Nanobody design against a DUF86 domain-containing protein

Target, a DUF86 domain-containing protein from Pseudomonadota: MSAPRLPDYLEHMAQAASDACTFVDGLDKAAFLSDRRTQQAVVMSLIILGEAATKVMDAHPDFAQAHSAVPWRGMRGMRNRIAHGYFDINLDVVWDTVQIALPELLRQLPVLCRAVQIGSGQDDLPGAASG

Starting nanobody: QVQLVESGGGLVQAGGSLRLSCAASGRTSSINAMGWFRQAPGKEREFVAAILRNPGTTYYADSVKGRFTISRDNAKNTVYLQMNSLKPEDTAVYYCAAATEGWFLDTAEAYDYWGQGTQVTVSS

Here is the predicted structure of the unmutated complex.
Amino acid sequence: MSAPRLPDYLEHMAQAASDACTFVDGLDKAAFLSDRRTQQAVVMSLIILGEAATKVMDAHPDFAQAHSAVPWRGMRGMRNRIAHGYFDINLDVVWDTVQIALPELLRQLPVLCRAVQIGSGQDDLPGAASG
Amino acid sequence: QVQLVESGGGLVQAGGSLRLSCAASGRTSSINAMGWFRQAPGKEREFVAAILRNPGTTYYADSVKGRFTISRDNAKNTVYLQMNSLKPEDTAVYYCAAATEGWFLDTAEAYDYWGQGTQVTVSS
Repeated sequence: MSAPRLPDYLEHMAQAASDACTFVDGLDKAAFLSDRRTQQAVVMSLIILGEAATKVMDAHPDFAQAHSAVPWRGMRGMRNRIAHGYFDINLDVVWDTVQIALPELLRQLPVLCRAVQIGSGQDDLPGAASG
Repeated sequence: QVQLVESGGGLVQAGGSLRLSCAASGRTSSINAMGWFRQAPGKEREFVAAILRNPGTTYYADSVKGRFTISRDNAKNTVYLQMNSLKPEDTAVYYCAAATEGWFLDTAEAYDYWGQGTQVTVSS
């Protein structure tokens, strides 16, 4: 398998963010705080999200800088915090991340994905050529 | 370029209270969150509390919930940590921190700027 590329990292971010939102769908905060299985599923999705964001920052720093409205450093910090302090994870922070931060990220990601497709020449713009 | 200056540390007996202040200066319009961390000798720095600029949501470490309160001045450039019911295990250097991103605020890596710290000592 070839090494993952920028479009792959962005897709991993989108999937992980979408998964975390889906996992809490229909729950209120009290239900989330008492649901250990859902907590663990969400935390795993946040780790995946932060890892993918870290790879964008490391391998494509100019791209990350061009899209500075995306919280690249916050997502890397999130992954590192979870990896180093699993038993110390603040579930209030996790809940707010899923409820507030992830929906905004999901609105931003389509713009980033389009920017990569245009710049990469992937598909040679078959959709753009057909209009 | 943001500078953070803490004040209000000192020596207090167990059960007592202290109020820490952190004034931010410089390019403060870029700050989206501020928080407090602490470090006891020989221990890792740990999260204490944080506050978002918008909408003002607060977060606390479990060890301080119900005893500590983080708040922000209407001027928006100063945060406070009201520490009540202090215990000897609260003894540490307390650091103010500021983040240009308002994401996952209980991790030190989220913060771009740090103060030099203020000592809090709680005697038994």

The site is mostly helical. Target residues M75, M78, I82, V93, A101 and L102 form a nonpolar patch, bordered by basic R73, R76 and R81 and acidic D92 and D96. The starting nanobody meets it mainly through CDR3, with further contacts from CDR2 and the framework. Numbering is sequential along each chain and follows no antibody scheme. All structures and outcomes here are computational predictions, untested by experiment.

Trial 1. Changing E to K at position 101, in CDR3, is predicted to boost binding greatly. E101 touches target P71 and hydrogen-bonds to the backbone of G74. Lysine instead lies along the target loop at A69, V70 and P71 and bonds to the backbone of S68. Its long chain and terminal amine probably suit this loop better. Binder W103 and F104 also shift, and this design becomes the baseline.

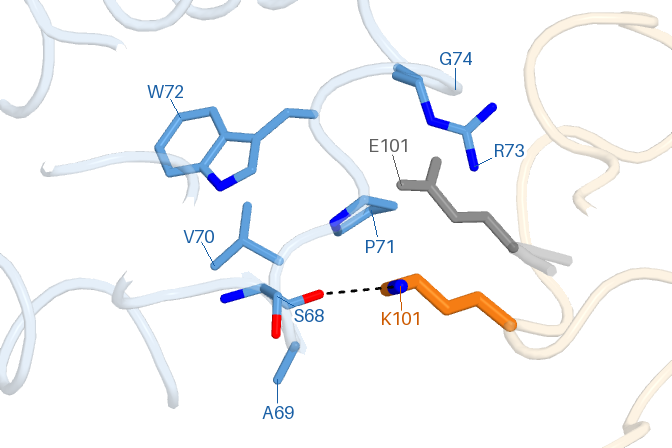
E to K at position 101, with the old side chain gray, the new one orange and target residues S68 through G74 blue. Here and below, any dashes link polar atoms that lie close in one sampled model; the text counts only contacts that most of the models share.

Trial 2. E to H at position 109, in CDR3, is predicted to diminish binding sharply. In the baseline, E109 forms a salt bridge with target R76 and hydrogen bonds with R73 and G77. Histidine only rests against G77, and binder Y60 loses its backbone bond to target N90. This basic edge appears to favor a negative charge, and E109 stays.

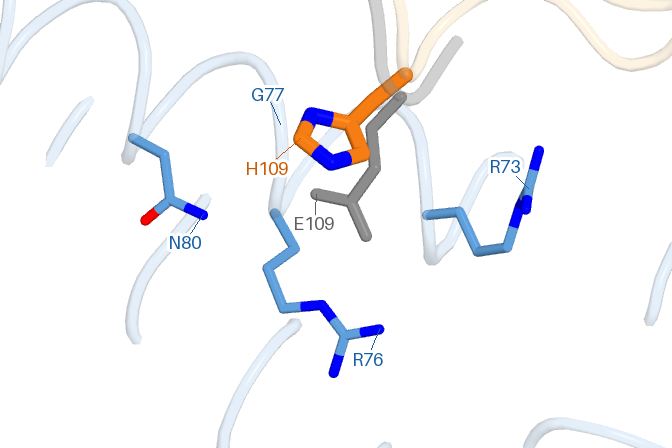
E to H at position 109, beside target R73, R76, G77 and N80.

Trial 3. Two CDR3 changes, F to V at position 104 and L to R at position 105, are predicted to diminish binding greatly. F104 lies against target P71, G74, M75, M78 and T97, while binder L105 only grazes V93. The variant cannot be placed reliably, so its contacts are unknown. Losing the ring is a plausible cause, but the arginine may also matter. Neither change is kept.

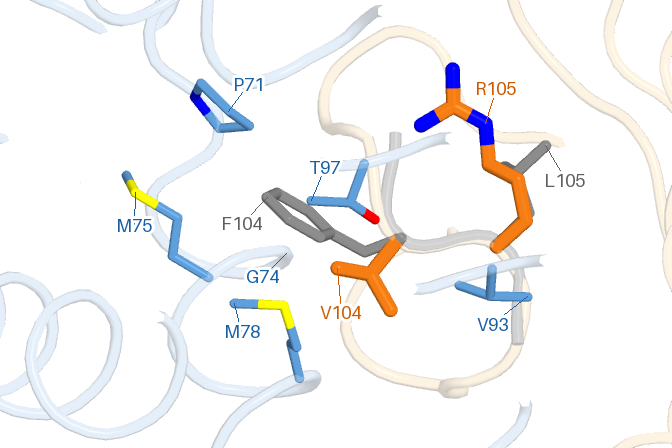
F to V at position 104 and L to R at position 105, near target P71, M75, M78 and V93.

Trial 4. In CDR2, Y to M at position 59 diminishes predicted binding. Tyrosine covers target D92, V93 and D96 and hydrogen-bonds to D96, whereas methionine reaches only V93. The acidic edge likely prefers a ring carrying a hydrogen-bond donor, and the baseline stands.

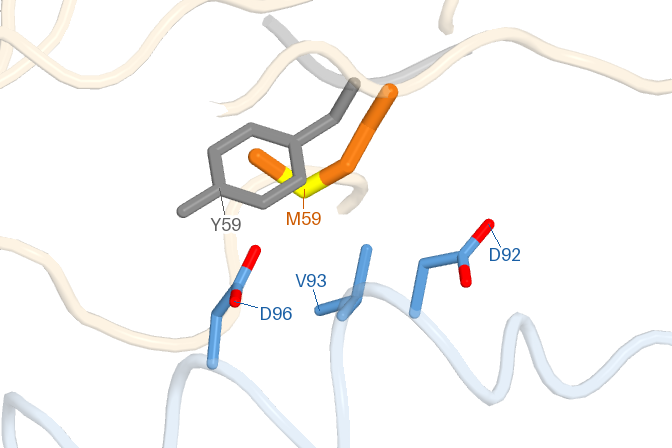
Y to M at position 59, with target D92, V93 and D96.

Trial 5. T to S at position 107, in CDR3, leaves predicted binding about the same. Both residues touch target G77, and serine adds a hydrogen bond to its backbone without a clear benefit. The threonine methyl group seems dispensable, but the baseline keeps T107.

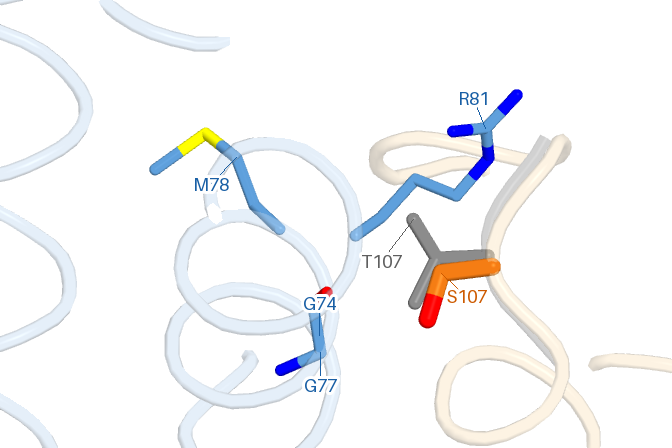
T to S at position 107, near target G74, G77, M78 and R81.

Trial 6. With F to Y at position 104, predicted binding is essentially unchanged. The ring keeps target M78 and T97 but trades P71, G74 and M75 for R81, I82, V93 and V94. An aromatic side chain apparently fits either part of the patch. F104 remains.

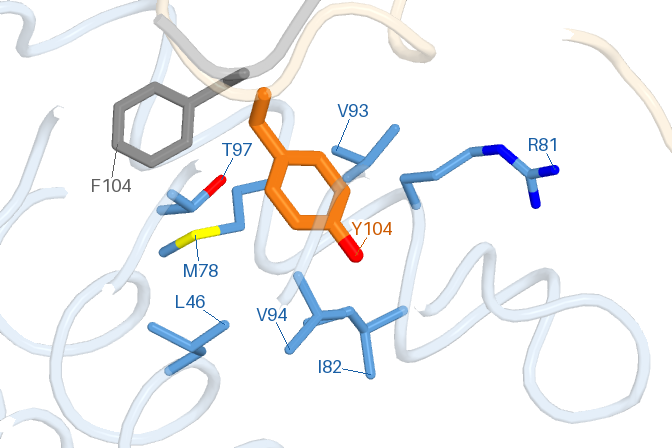
F to Y at position 104, among target M78, R81, I82, V93, V94 and T97.

Trial 7. D to E at position 106, in CDR3, is predicted to diminish binding. Both acids pair with target R81 and touch V93, and glutamate also reaches N90. These contacts do not explain the loss, although the extra length may unsettle the loop, where binder W103 and F104 shift. The change is dropped.

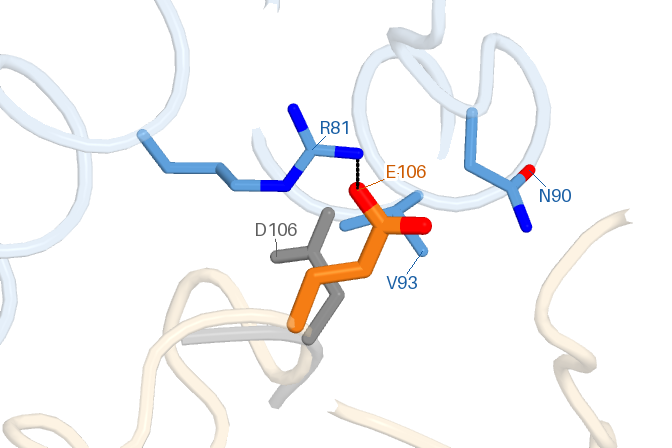
D to E at position 106, with target R81, N90 and V93.

Trial 8. Together, F to L at position 104 and T to W at position 107 are predicted to diminish binding severely. In the baseline, F104 covers the patch around target M75 and M78, and T107 sits against G77. The variant has no dependable binding geometry. Leucine may cover too little, or tryptophan may crowd the helix, but the effects cannot be separated. Both changes are discarded.

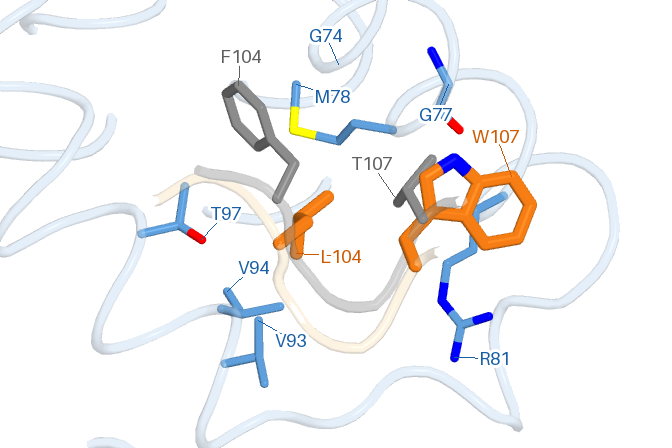
F to L at position 104 and T to W at position 107, near target G77, M78, R81 and T97.

Trial 9. Predicted binding diminishes with E to L at position 109. Leucine lies against target R73, R76 and G77 but makes neither the salt bridge nor the hydrogen bonds of E109. As with histidine, contact alone seems a poor substitute for the acid, so the baseline holds.

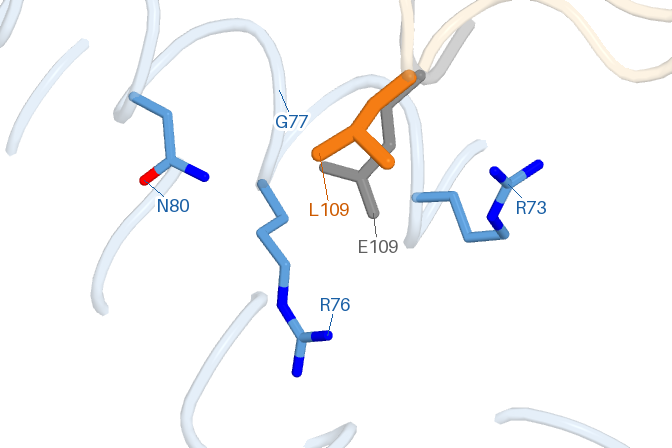
E to L at position 109, beside target R73, R76, G77 and N80.

Trial 10. F to K at position 104 with A to G at position 110, both in CDR3, is predicted to diminish binding greatly. F104 sits on the nonpolar patch and A110 just brushes target G74, while the variant's placement is too uncertain to interpret. A charge near the target methionines could be costly, and glycine could loosen the loop. Neither is carried forward.

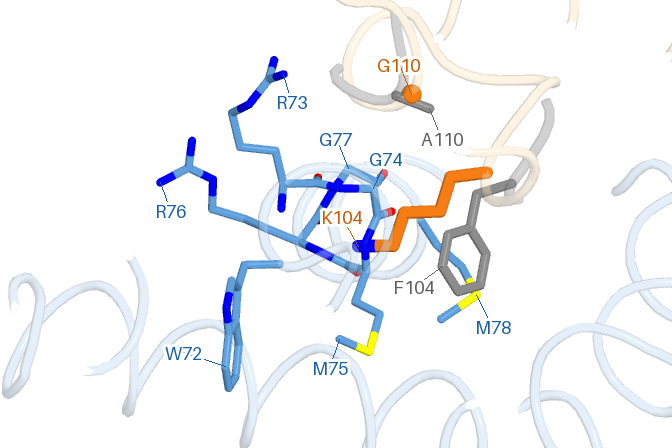
F to K at position 104 and A to G at position 110, laid onto the baseline pose beside target W72 through M78.

Trial 11. In CDR3, G to F at position 102 and W to F at position 103 are together predicted to boost binding. G102 has no stable contact, whereas F102 reaches target D96, I100 and A101. W103 touches target P71, A101, E104 and L105; the smaller F103 settles among target P71, G74, M75, M78, T97, A101 and L102. Binder F104 moves over to target R81, I82 and V93. The adjacent rings appear to share the patch well, and this design becomes the baseline.

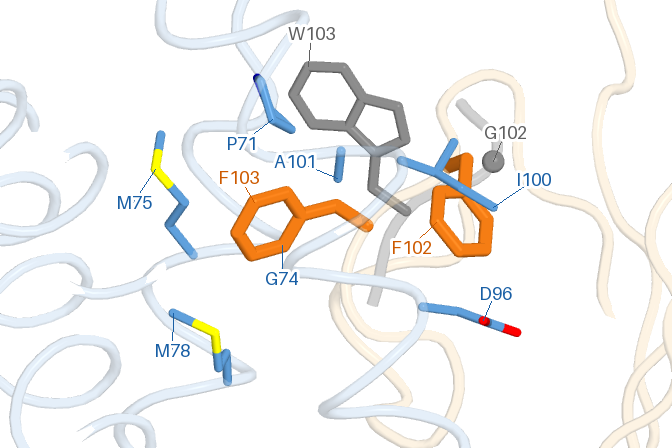
G to F at position 102 and W to F at position 103, with target P71, M75, M78, D96, I100 and A101.

Trial 12. D to Y at position 106 is predicted to diminish binding. Tyrosine touches target R81, N90 and V93 but gives up the salt bridge that aspartate makes with R81. The added surface probably cannot repay that loss, and D106 stays.

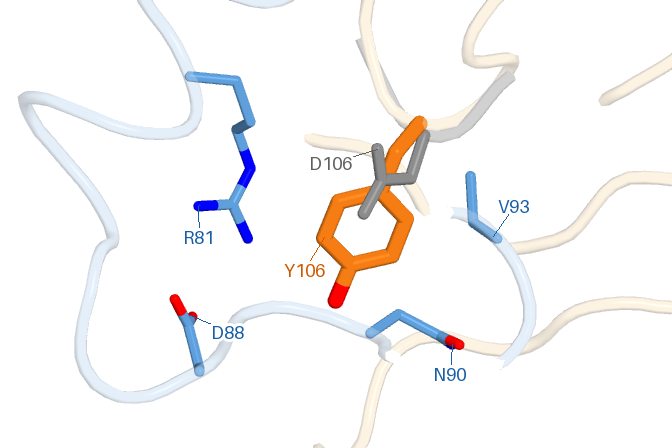
D to Y at position 106, near target R81, D88, N90 and V93.

Trial 13. P to S at position 55, in CDR2, and A to S at position 110 jointly boost predicted binding. Position 55 has no lasting target contact before or after, and position 110 still only skims target G74. The contacts do not explain the gain, which might arise from loop shape. Both serines enter the baseline.

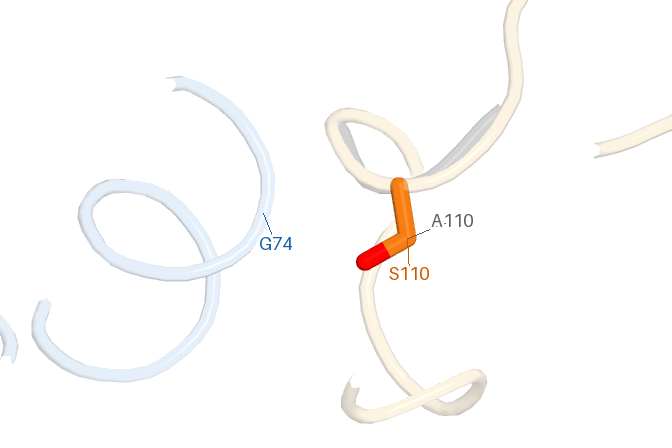
A to S at position 110, beside target G74.

Trial 14. F to L at position 103, combined with S to A at position 110, is predicted to diminish binding sharply. Leucine keeps most of the ring's partners but loses target L102, while alanine, like serine, hardly meets G74. Leucine may underfill the patch, though undoing one of the previous changes could also contribute. The baseline is unchanged.

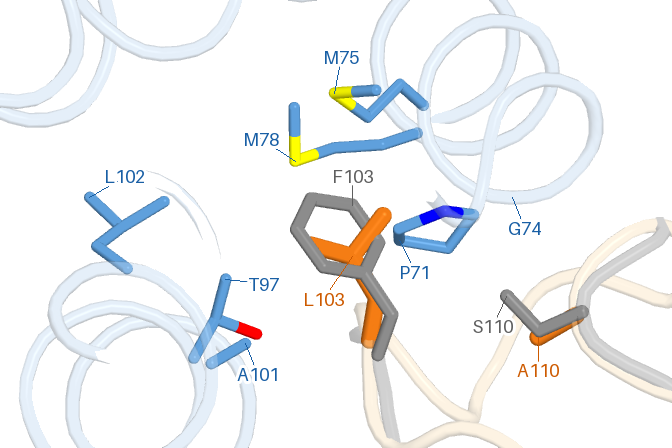
F to L at position 103 and S to A at position 110, with target G74, M75, M78 and L102.

Trial 15. Pairing F to Y at position 103 with D to E at position 106 greatly diminishes predicted binding. Y103 meets the same target residues as F103 but brings a hydroxyl into largely nonpolar surroundings. E106 keeps the salt bridge to target R81 and trades V93 for N90, while binder K101 loses its bond to target S68. Glutamate is already unfavorable alone in trial 7, so tyrosine's share is uncertain. Neither is kept.

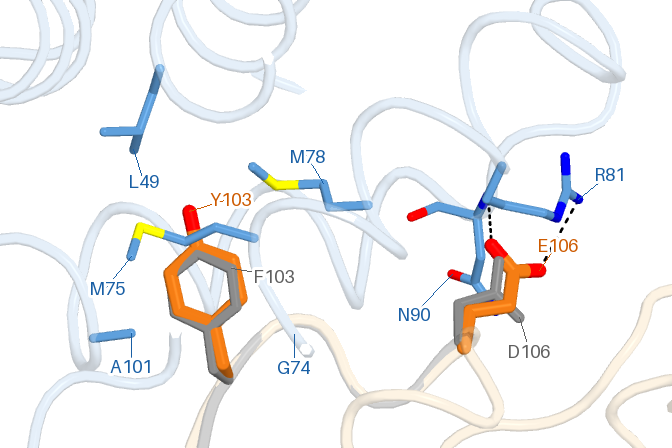
F to Y at position 103 and D to E at position 106, near target M75, M78, R81 and N90.

Trial 16. F to W at position 103 is predicted to diminish binding. Tryptophan retains the partners of F103, adds target L49 and L105, and hydrogen-bonds to the backbone of G74, so the contacts do not account for the result. The larger ring may fit less comfortably between binder F102 and F104. F103 stays.

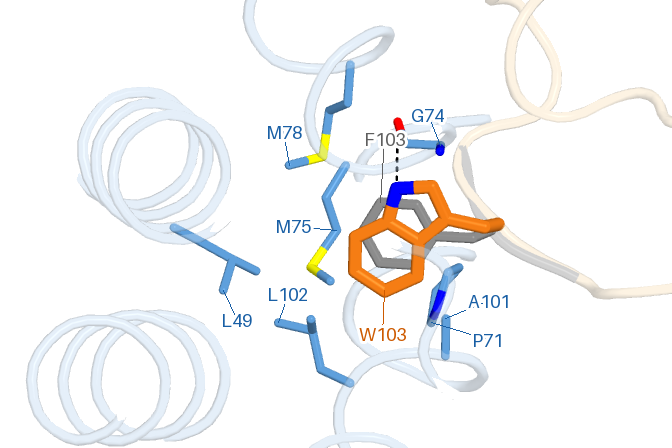
F to W at position 103, among target L49, P71, G74, M75, M78, A101 and L102.

The best design is the baseline from trial 13, predicted to bind far better than the start. It carries P to S at position 55, E to K at position 101, G to F at position 102, W to F at position 103 and A to S at position 110, and its interface is modelled with confidence.

Final nanobody: QVQLVESGGGLVQAGGSLRLSCAASGRTSSINAMGWFRQAPGKEREFVAAILRNSGTTYYADSVKGRFTISRDNAKNTVYLQMNSLKPEDTAVYYCAAATKFFFLDTAESYDYWGQGTQVTVSS

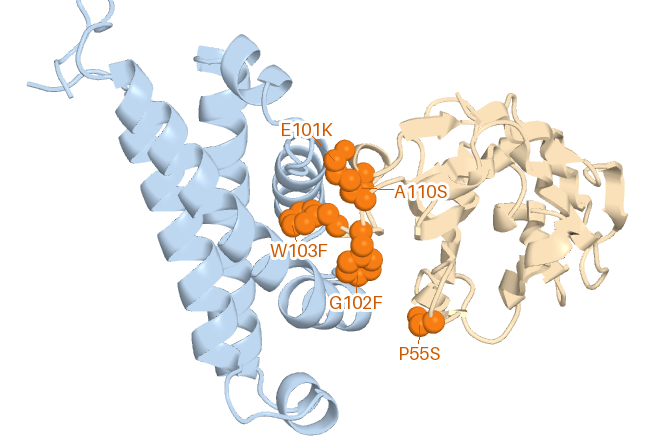
The final complex, with the target pale blue, the binder pale orange and side chains that differ from the start as orange spheres.

For this target, the predictions favor an aromatic CDR3 center with matched polar residues around it. Binder F102, F103 and F104 cover the nonpolar patch, and K101 follows the neighboring loop. Binder D106, E109 and D112 pair with target R81, R76 and R73, respectively, while binder Y59 and K65 meet target D96 and D92. Serines at 55 and 110 are favored as a pair, and serine at 107 and tyrosine at 104 are tolerated in an earlier baseline.

The predictions disfavor replacing the acids at 106 or 109, lengthening the one at 106, or putting methionine at 59. Every variant without a ring at 104 fares much worse, though each carries a second change. At 103, phenylalanine is preferred over tryptophan in the final loop, even though tryptophan touches more of the target.